# Designing a minibinder against a uracil-DNA glycosylase family protein

The target, a uracil-DNA glycosylase family protein from Gammaproteobacteria: MALSPALRTRFRALAAQTDGIDTAAYAACGKDPLDPIIGLGRRDARVCILGRDPGRSEVEHGEPFVGSGGQLVRKALYRHLHDGTEMPHFAAGLEAGRVAFWLNTVPYKPVGNKAWSMPVKRRFHPLMRHLLLEQWCGHEILTLGRVIHSRACPAVIARACGKEEGGSGRPSTPER

The starting minibinder, 64 residues long: DEDDEEMYEFYKEVAGNVELLTEDSEDEDEEAIALRRALLRILREVREASSWYSVLVLYLDKSQ

In silico complex, binder last:
Amino acid sequence: MALSPALRTRFRALAAQTDGIDTAAYAACGKDPLDPIIGLGRRDARVCILGRDPGRSEVEHGEPFVGSGGQLVRKALYRHLHDGTEMPHFAAGLEAGRVAFWLNTVPYKPVGNKAWSMPVKRRFHPLMRHLLLEQWCGHEILTLGRVIHSRACPAVIARACGKEEGGSGRPSTPER
Amino acid sequence: DEDDEEMYEFYKEVAGNVELLTEDSEDEDEEAIALRRALLRILREVREASSWYSVLVLYLDKSQ
């Protein structure tokens, strides 16, 4: 499914007003830094996967979740959908992924490997929500990242305190 | 982690409904449940080699 022309225009306008898009990375790949990186699936897809920031691989391909971590997810999803058969090539992973929507909180690569700030995420959020309400029939979103709900049960808070890894998107970083 | 707490409050404002990651889920559609469980398993397996993270299930409010 393609992004609607009206939504694409709105994304491009907001991106043009957004500092911190990694325009050099886009130029290096011959890509337009105003084009959003959005992985729409079939309209009847039951699940949307929502992650943090796109990386260089995502800019290069114009698709979310295609870096090293994303490829592991897509390969495993392919195997699940095809009775254990290994993913034969890159395009097969994209096609298998159409059973879900694949989105980032901000559909543009930030400069460097820093996560987008909350103010930037909030600015894009109405468009992301509108896209999901207009172009998707599903309602279940799987978010990636460490989440602590301050009003959650104490056991959740205690586990989070004992597992203090950074909250920034590691899958968007190709280097370790 | 303060960033994860901000992300949760942000998603809660947007989705209208939030359910923390749990073992239990409502049985609405066998195919959707199977896909969700497979994706949750896959995402947890991918994290094993790198860093600790959690997955939240959010429900987009479509009552408009």
């Amino acid at each position: 499914m393609a992004l609607s022309p009206a939504l694409r225009t709105r994304f491009r306008a907001l991106a043009a007003q957004t500092d911190g898009i990694d325009t050099a990375a886009y130029a290096a790949c011959g890509k337009d830094p105003l084009d959003p990186i959005i992985g729409l699936g079939r309209r009847d897809a039951r699940v949307c996967i929502l992650g943090r920031d796109p990386g260089r691989s995502e800019v290069e391909h114009g698709e979310p979740f295609v870096g090293s971590g994303g490829q592991l997810v897509r390969k495993a999803l392919y195997r699940h959908l095809h009775d254990g058969t290994e993913m034969p090539h890159f395009a097969a992973g994209l096609e298998a992924g159409r059973v879900a929507f694949w989105l980032n909180t901000v559909p543009y690569k930030p400069v460097g490997n820093k996560a987008w700030s909350m103010p930037v995420k909030r600015r894009f959020h109405p468009l992301m929500r509108h896209l999901l309400l207009e172009q998707w029939c599903g309602h279940e979103i799987l978010t990636l990242g460490r989440v602590i709900h301050s009003r959650a049960c104490p056991a959740v808070i205690a586990r989070a305190c004992g597992k203090e890894e950074g909250g920034s998107g590691r899958p968007s970083t190709p280097e370790r | 982690d303060e960033d994860d707490e901000e992300m949760y409050e942000f998603y809660k404002e947007v989705a209208g409904n939030v359910e923390l990651l749990t073992e239990d889920s409502e049985d609405e559609d066998e195919e959707a449940i199977a896909l969700r469980r497979a994706l949750l398993r896959i995402l947890r397996e991918v994290r094993e080699a790198s860093s600790w993270y959690s997955v939240l299930v959010l429900y987009l409010d479509k009552s408009q």

The site centres on a target strand running from E140 to R146, which offers backbone hydrogen bonds and the hydrophobic side chains of I141, L142 and L144. Helical target residues flank it, with L72, V73, L77 and H80 in one group and M118, K121, R122, H125 and R129 in another.

Every structure here is a computed model, and every statement about binding is a prediction drawn from the modelled interface, with nothing measured. Each design changes the best binder so far, called the incumbent, and is compared with it. The changed residues always belong to the binder.

## Design 1: V14->M

V14 lies in helix 1. The starting binder cannot be placed reliably on the target, so this valine has no known partners.

On the matter of V14->M, predicted binding is essentially unaffected. Methionine is longer and more flexible than valine, but the pose stays uncertain and the start remains the incumbent.

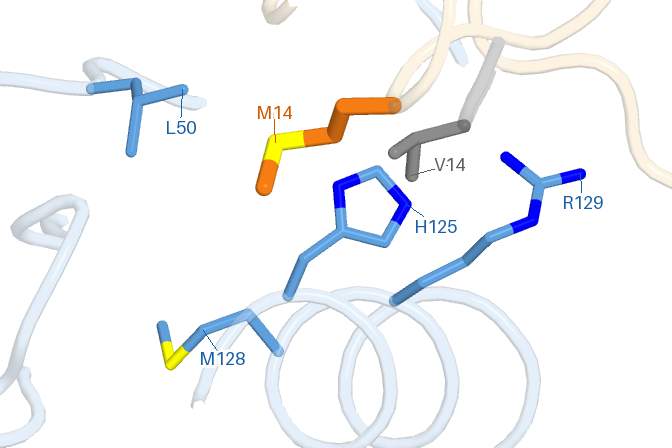
V14->M beside target L50, H125, M128 and R129, with the old side chain in gray, the new one in orange and target residues in blue. Each close-up shows one of several predicted models, with close polar atoms joined by dashes; the text goes by what most predictions agree on, which may be fewer bonds.

## Design 2: D4->Q + L40->W + D61->M

Two aspartates, in helix 1 and a loop, lose their charge, while a helix 2 leucine becomes a bulky aromatic. None has assignable contacts.

Introduced into the binder, these changes give a lower predicted affinity. With the pose still unresolved, no contact explains why.

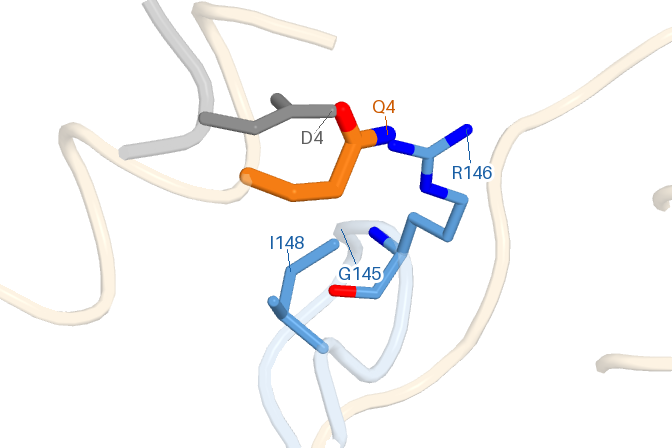
D4->Q near target G145, R146 and I148, with the old binder laid onto the new pose.

## Design 3: E5->V + S51->Y + K62->F

E5 in helix 1 becomes hydrophobic, and loop residues S51 and K62 become aromatic. Their original partners are likewise unknown.

Following these changes, the target is expected to be bound less well than by the incumbent. No dependable pose emerges, so the cause remains open.

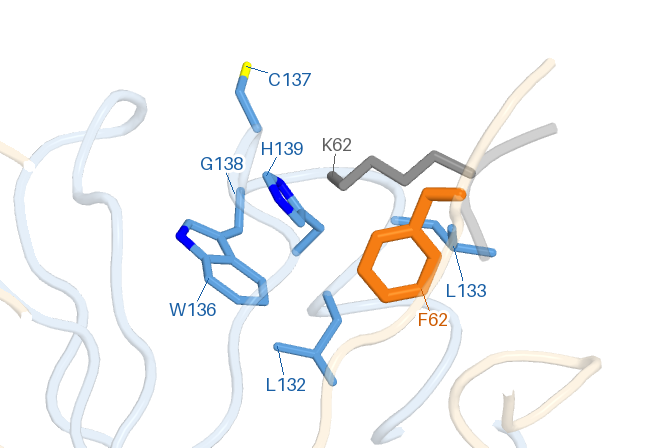
K62->F near target L132, L133, W136 and H139.

## Design 4: A15->L + W52->D + Y59->R

A15 in helix 1 grows, loop residue W52 becomes small and acidic, and Y59 in strand 2 becomes basic. Again there are no earlier contacts to consult.

With this trio, predicted binding improves greatly, and the design becomes the incumbent. The binder now has a well-defined pose. L15 rests against target L50 and makes a backbone hydrogen bond to target H125. D52 forms a salt bridge with target R146 and pairs its backbone with that of target V147, while R59 lies against target H139.

Leucine on a hydrophobic surface and aspartate beside arginine are both plausible gains, but the credit cannot be divided. All three changes carry forward.

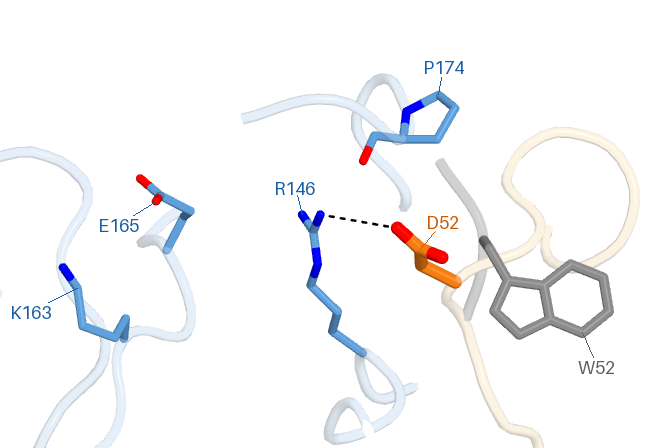
W52->D with target R146, K163, E165 and P174.

## Design 5: L15->H + R36->F + R59->T

L15 contacts target L50 and H125, R36 in helix 2 forms a salt bridge with target E140, and R59 meets target H139.

Together, the changes give a severely compromised predicted affinity. The pose shifts, leaving H15 and T59 only grazing target I141 and H139, respectively. F36 lies against target V47, E140 and L142 but cannot pair with a charge. Its new packing probably fails to repay the losses.

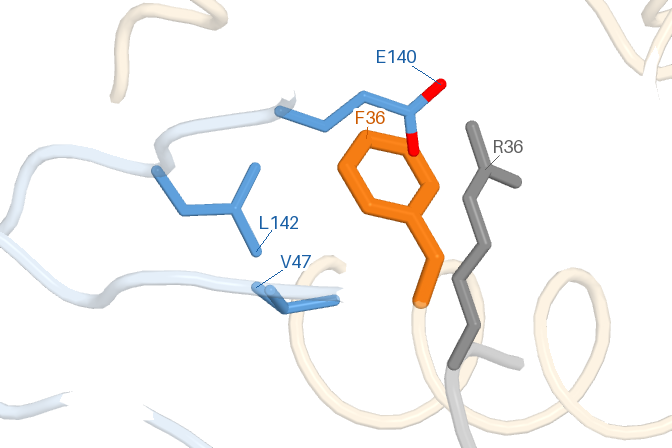
R36->F with target V47, E140 and L142.

## Design 6: Y11->Q + L39->F + L56->I

Y11 in helix 1 covers target L50 and T143. L39 in helix 2 sits among target V47, I49, L77 and L142, and L56 in strand 2 hydrogen-bonds through its backbone to target T143.

After these changes, the target is predicted to be bound far worse than by the incumbent. The binder moves, Q11 hardly reaches the tyrosine's partners, and F39 extends to target A100 and W102. I56 keeps the backbone bonds. Lost aromatic packing or crowding by phenylalanine could be responsible.

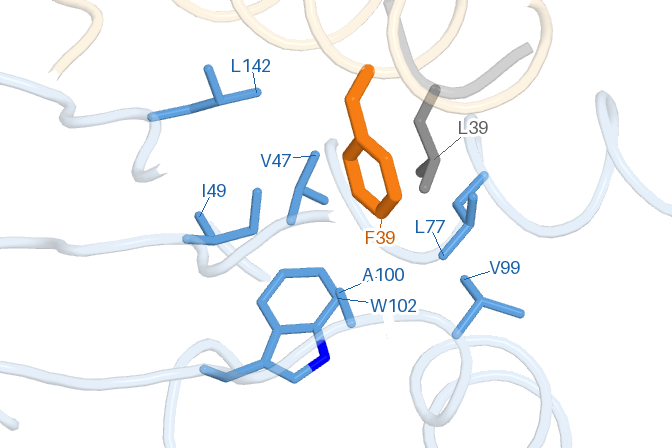
L39->F among target V47, I49, L77, A100, W102 and L142.

## Design 7: L56->R

This design changes only L56, whose backbone pairs with target T143.

For L56->R, modelled binding suffers badly. The backbone bonds survive, but the pose shifts and binder D3 and M7 lose target V147. The local contacts do not explain the penalty. Perhaps leucine's shape and neutrality help seat the strand, which would also fit the isoleucine of design 6.

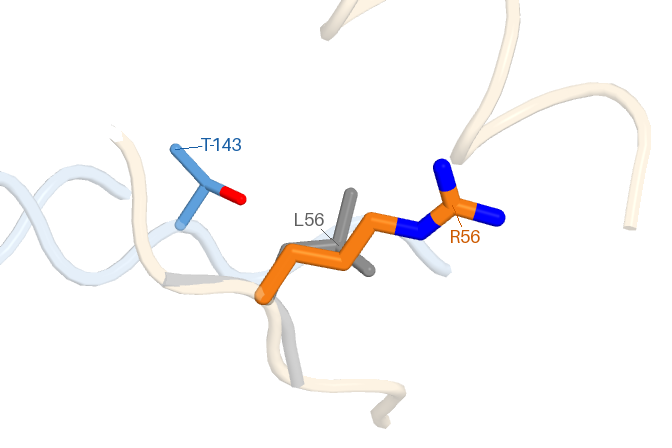
L56->R beside target T143.

## Design 8: S54->Y

S54, in strand 2, makes a backbone-to-backbone hydrogen bond with target G145.

Placed here, tyrosine gives a much weaker predicted affinity. That bond disappears, the binder shifts, and Y54 merely brushes target T143, G145 through I148, and C161. The ring is probably too large for a place where the backbones approach closely.

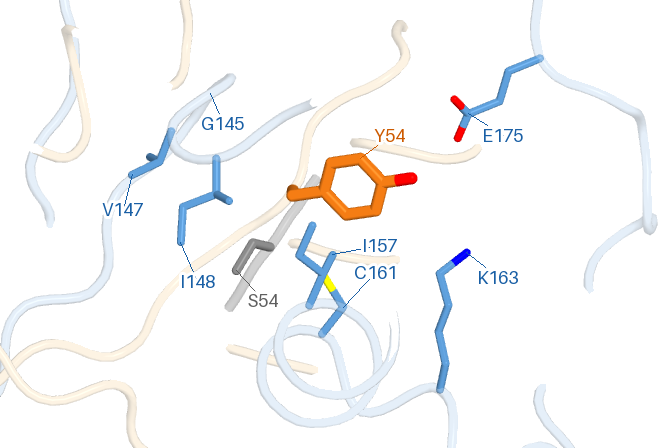
S54->Y near target G145, V147, I148 and C161.

## Design 9: L40->A + R59->M + S63->H

L40 in helix 2 presses on target L142, R59 meets target H139, and loop residue S63 lightly touches target R129.

Following these changes, the target is expected to be held far more weakly than by the incumbent. A40 scarcely reaches target L142, M59 still lies against target H139, and H63 has no lasting partner. Losing hydrophobic bulk at position 40 and charge at position 59 may both contribute.

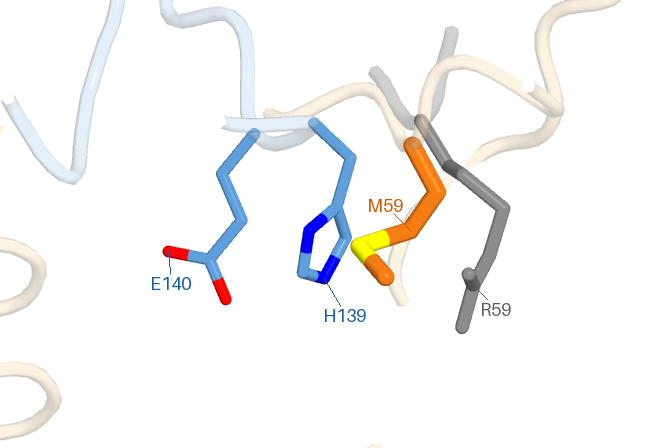
R59->M beside target H139 and E140.

## Design 10: L15->T + N17->E + S63->Q

L15 engages target L50 and H125, whereas loop residues N17 and S63 only skim target R129.

In this case, predicted binding suffers heavily, and the binder can no longer be placed with confidence. Threonine is smaller, more polar and less suited to a helix than leucine. As in design 5, losing L15 is a plausible cause, though neither design isolates it.

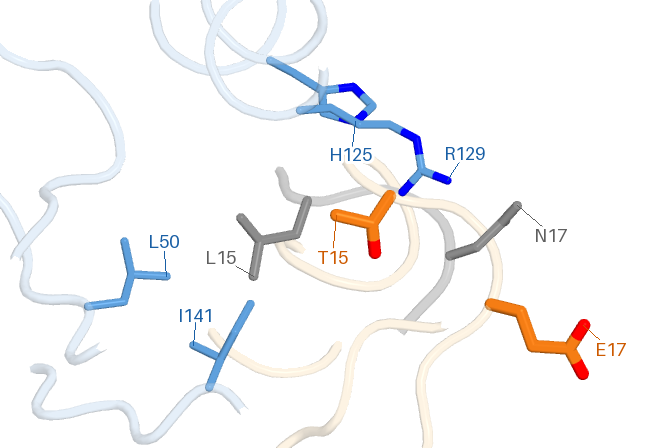
L15->T + N17->E near target L50, H125, R129 and I141, with the variant laid onto the earlier design's pose.

## Design 11: V46->I

V46, in helix 2, is just within reach of target L72, V73 and L144.

Introduced into the binder, V46->I gives an improved predicted affinity, and this design becomes the incumbent. I46 settles against target L72 and L144. Elsewhere, binder M7 gains target G145 and binder L35 gains target H80. The extra methylene probably fills a small hydrophobic gap while preserving valine's branched shape.

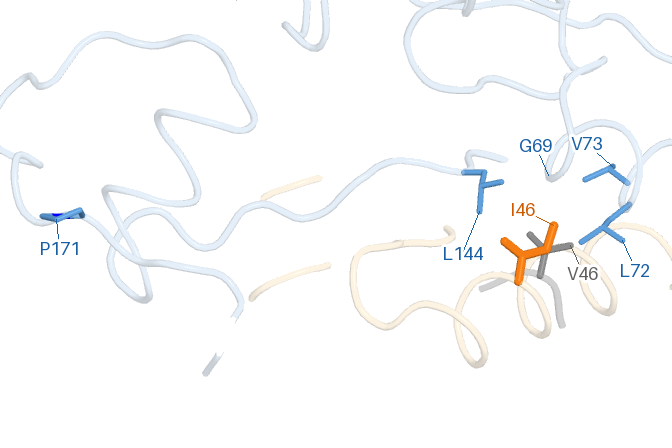
V46->I with target G69, L72, V73 and L144.

## Design 12: L21->Y + L43->A

Loop residue L21 leans on target E140, and L43 in helix 2 fits against target V73, L142 and L144.

With this pair, the target is predicted to be bound worse than by the incumbent. Y21 finds no steady partner, and A43 only grazes target L142. The pose shifts, bringing binder V14 against target H125 and M128. The new contacts apparently do not offset the lost packing, but neither change can be blamed alone.

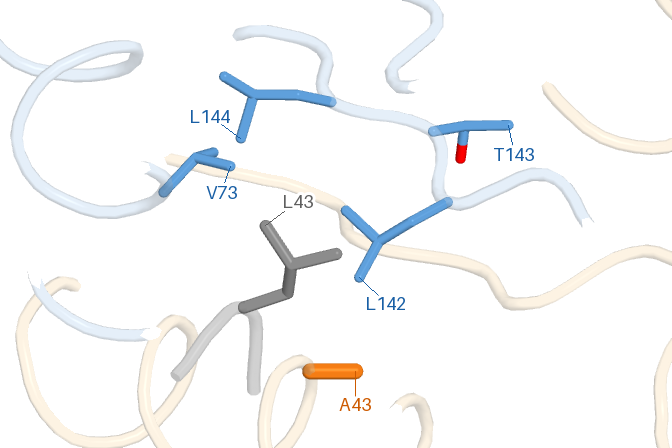
L43->A with target V73, L142, T143 and L144.

## Design 13: M7->E

M7, in helix 1, lies across target G145, R146 and V147.

On the matter of M7->E, computed binding suffers. E7 keeps only faint contact with target G145 and R146 and forms no salt bridge with the arginine. This position seems to need nonpolar packing, and a nearby opposite charge does not guarantee an ion pair.

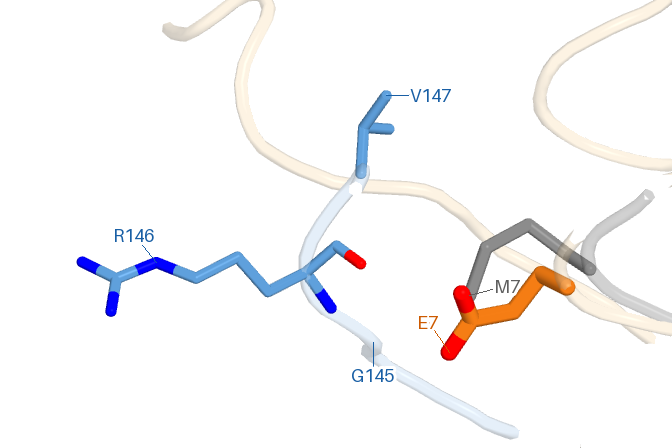
M7->E beside target G145, R146 and V147.

## Design 14: E13->Y + I42->G

E13 in helix 1 contacts target M118 and forms a salt bridge with target R122. I42 in helix 2 covers target V73 and A76.

Made together, the changes give a reduced predicted affinity. Y13 rests on target R122 without the charge pairing, and G42 hardly touches the target helix. Glycine also tends to destabilize helices, so either change could account for the loss.

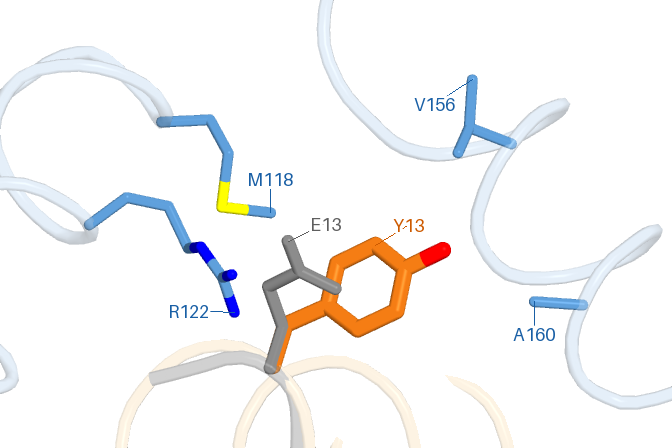
E13->Y near target M118, R122, V156 and A160, with the old binder laid onto the new pose.

## Design 15: E13->S + A34->L + L56->R

E13 engages target M118 and R122, A34 in helix 2 just reaches target H80, and L56 pairs with target T143.

Following these changes, the target is expected to be bound far worse than by the incumbent. In a shifted pose, S13 has no stable contact, L34 still only brushes target H80, and R56 keeps the backbone pairing but loses the additional bond to target T143. Design 7 suggests that L56->R could suffice for a drop this large.

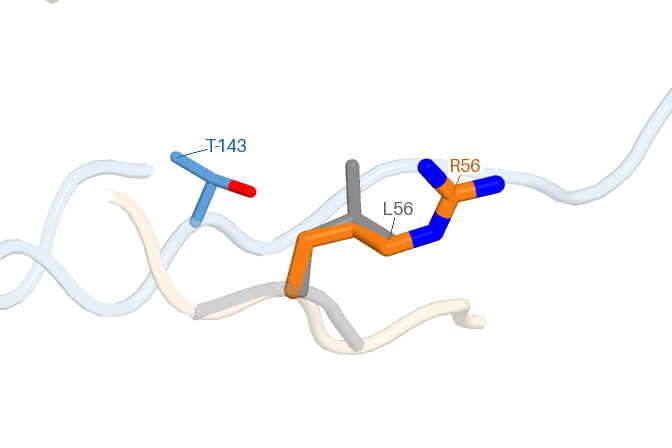
L56->R next to target T143.

## Design 16: R59->N

R59, in strand 2, lies against target H139.

With R59->N, predicted binding suffers. N59 gains a hydrogen bond to target H139, but the packing there goes, as does contact between binder D29 and target R46. Threonine and methionine at this position also belong to weaker designs, so arginine may help through both its length and its charge near target E140.

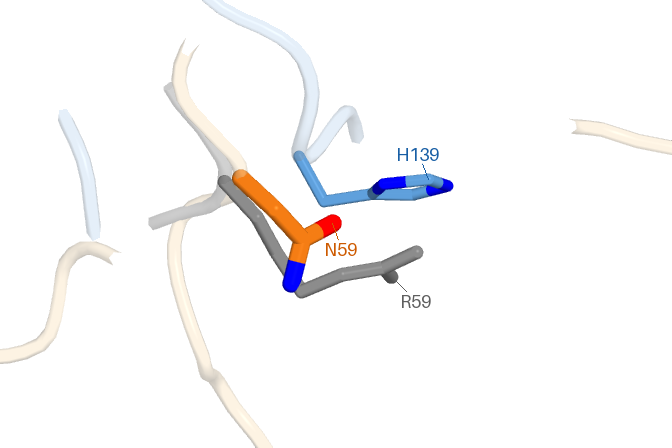
R59->N beside target H139.

## Design 17: A34->Y + L58->F

A34 has only glancing contact with target H80. L58, in strand 2, pairs its backbone with target I141 and rests on target T143.

Introduced together, the aromatics give a sharply lower modelled affinity. Y34 packs against and hydrogen-bonds to target H80, and F58 keeps the leucine's contacts, so nothing local explains the result. The cost may lie in the shifted pose, where binder M7, E13 and V14 lose target G145, M118 and K121, respectively.

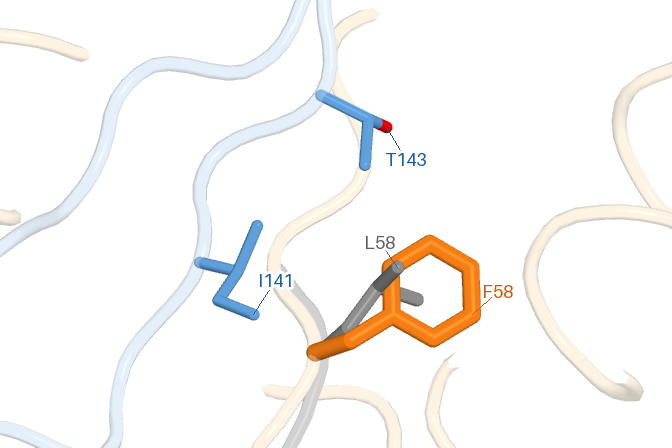
L58->F with target I141 and T143, the old binder laid onto the new pose.

## Design 18: V14->M + L43->A

In the incumbent, V14 in helix 1 touches target M118 and K121, while L43 in helix 2 meets target V73, L142 and L144.

After this pair of changes, the target is predicted to be bound better than by the incumbent, and both are kept. The pose shifts. M14 lies against target T105, H125 and M128 and makes a backbone hydrogen bond to target R129, while A43 scarcely reaches target L142. Binder L15 trades target L50 for target L132.

V14->M is neutral in design 1, and L43->A is part of the weaker design 12, so context appears to matter. Perhaps alanine lets the binder settle into a position that the longer methionine can exploit, although neither change is tested alone on this incumbent.

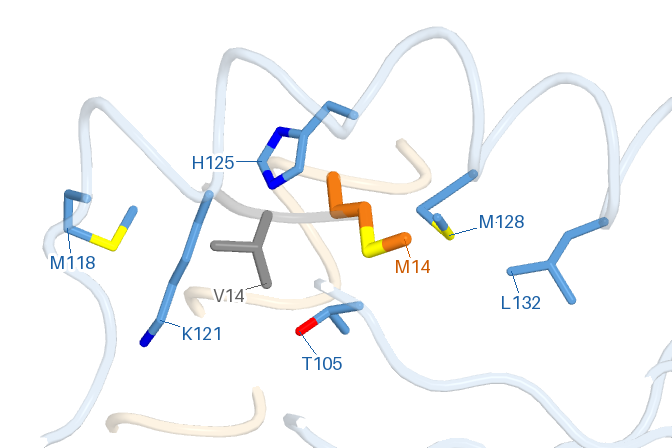
V14->M among target T105, M118, K121, H125, M128 and L132.

## The final design

Design 18 is the best overall, with far better predicted binding than the start and a confidently modelled interface. It carries V14->M + A15->L + L43->A + V46->I + W52->D + Y59->R.

Its sequence: DEDDEEMYEFYKEMLGNVELLTEDSEDEDEEAIALRRALLRIAREIREASSDYSVLVLRLDKSQ

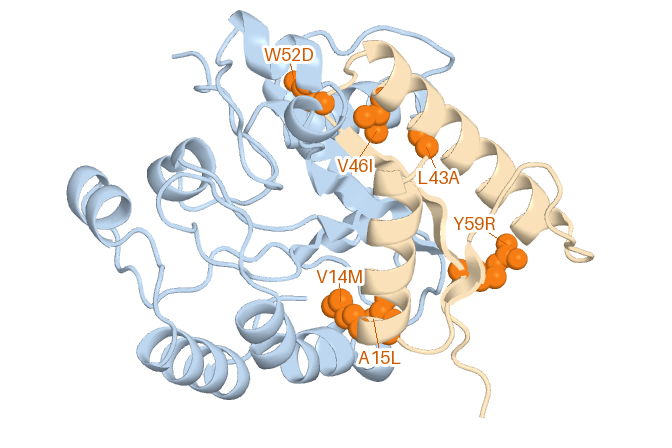
The whole final complex, with the target in pale blue, the binder in pale orange and the side chains that differ from the start as orange spheres.

## What this target wants from a binder

The predictions favor a binder strand paired along the target's own. The backbones of binder D52, S54, L56, L58 and L60 bond to those of target V147, G145, T143, I141 and H139, respectively. Single changes support a small residue at 54, leucine at 56 and arginine at 59, which ends up in a salt bridge with target E140. Aspartate at 52 and leucine at 58 are supported only by combined changes.

On helix 1, the models favor nonpolar and aromatic side chains. Binder M7 covers target G145, while binder F10, Y11, M14 and L15 spread over target L50, T105, M118, H125, M128 and L132. An acid at binder position 13 pairs with target R122.

On helix 2, they favor well-fitted aliphatic residues: L39 against target V47, I42 against target L77 and L142, and I46 against target L72 and V73. Binder R41 and E45 add polar links to target H80 and R79. Alanine at 43 is favored only in the company of M14.

The predictions argue against bulk at binder position 54, arginine at 56, glutamate at 7 and a short neutral residue at 59. Less directly, they discourage polar replacements at 11 and 15 and glycine at 42. A new local contact does not by itself mean better predicted binding, so each side chain has to be judged by its effect on the whole interface.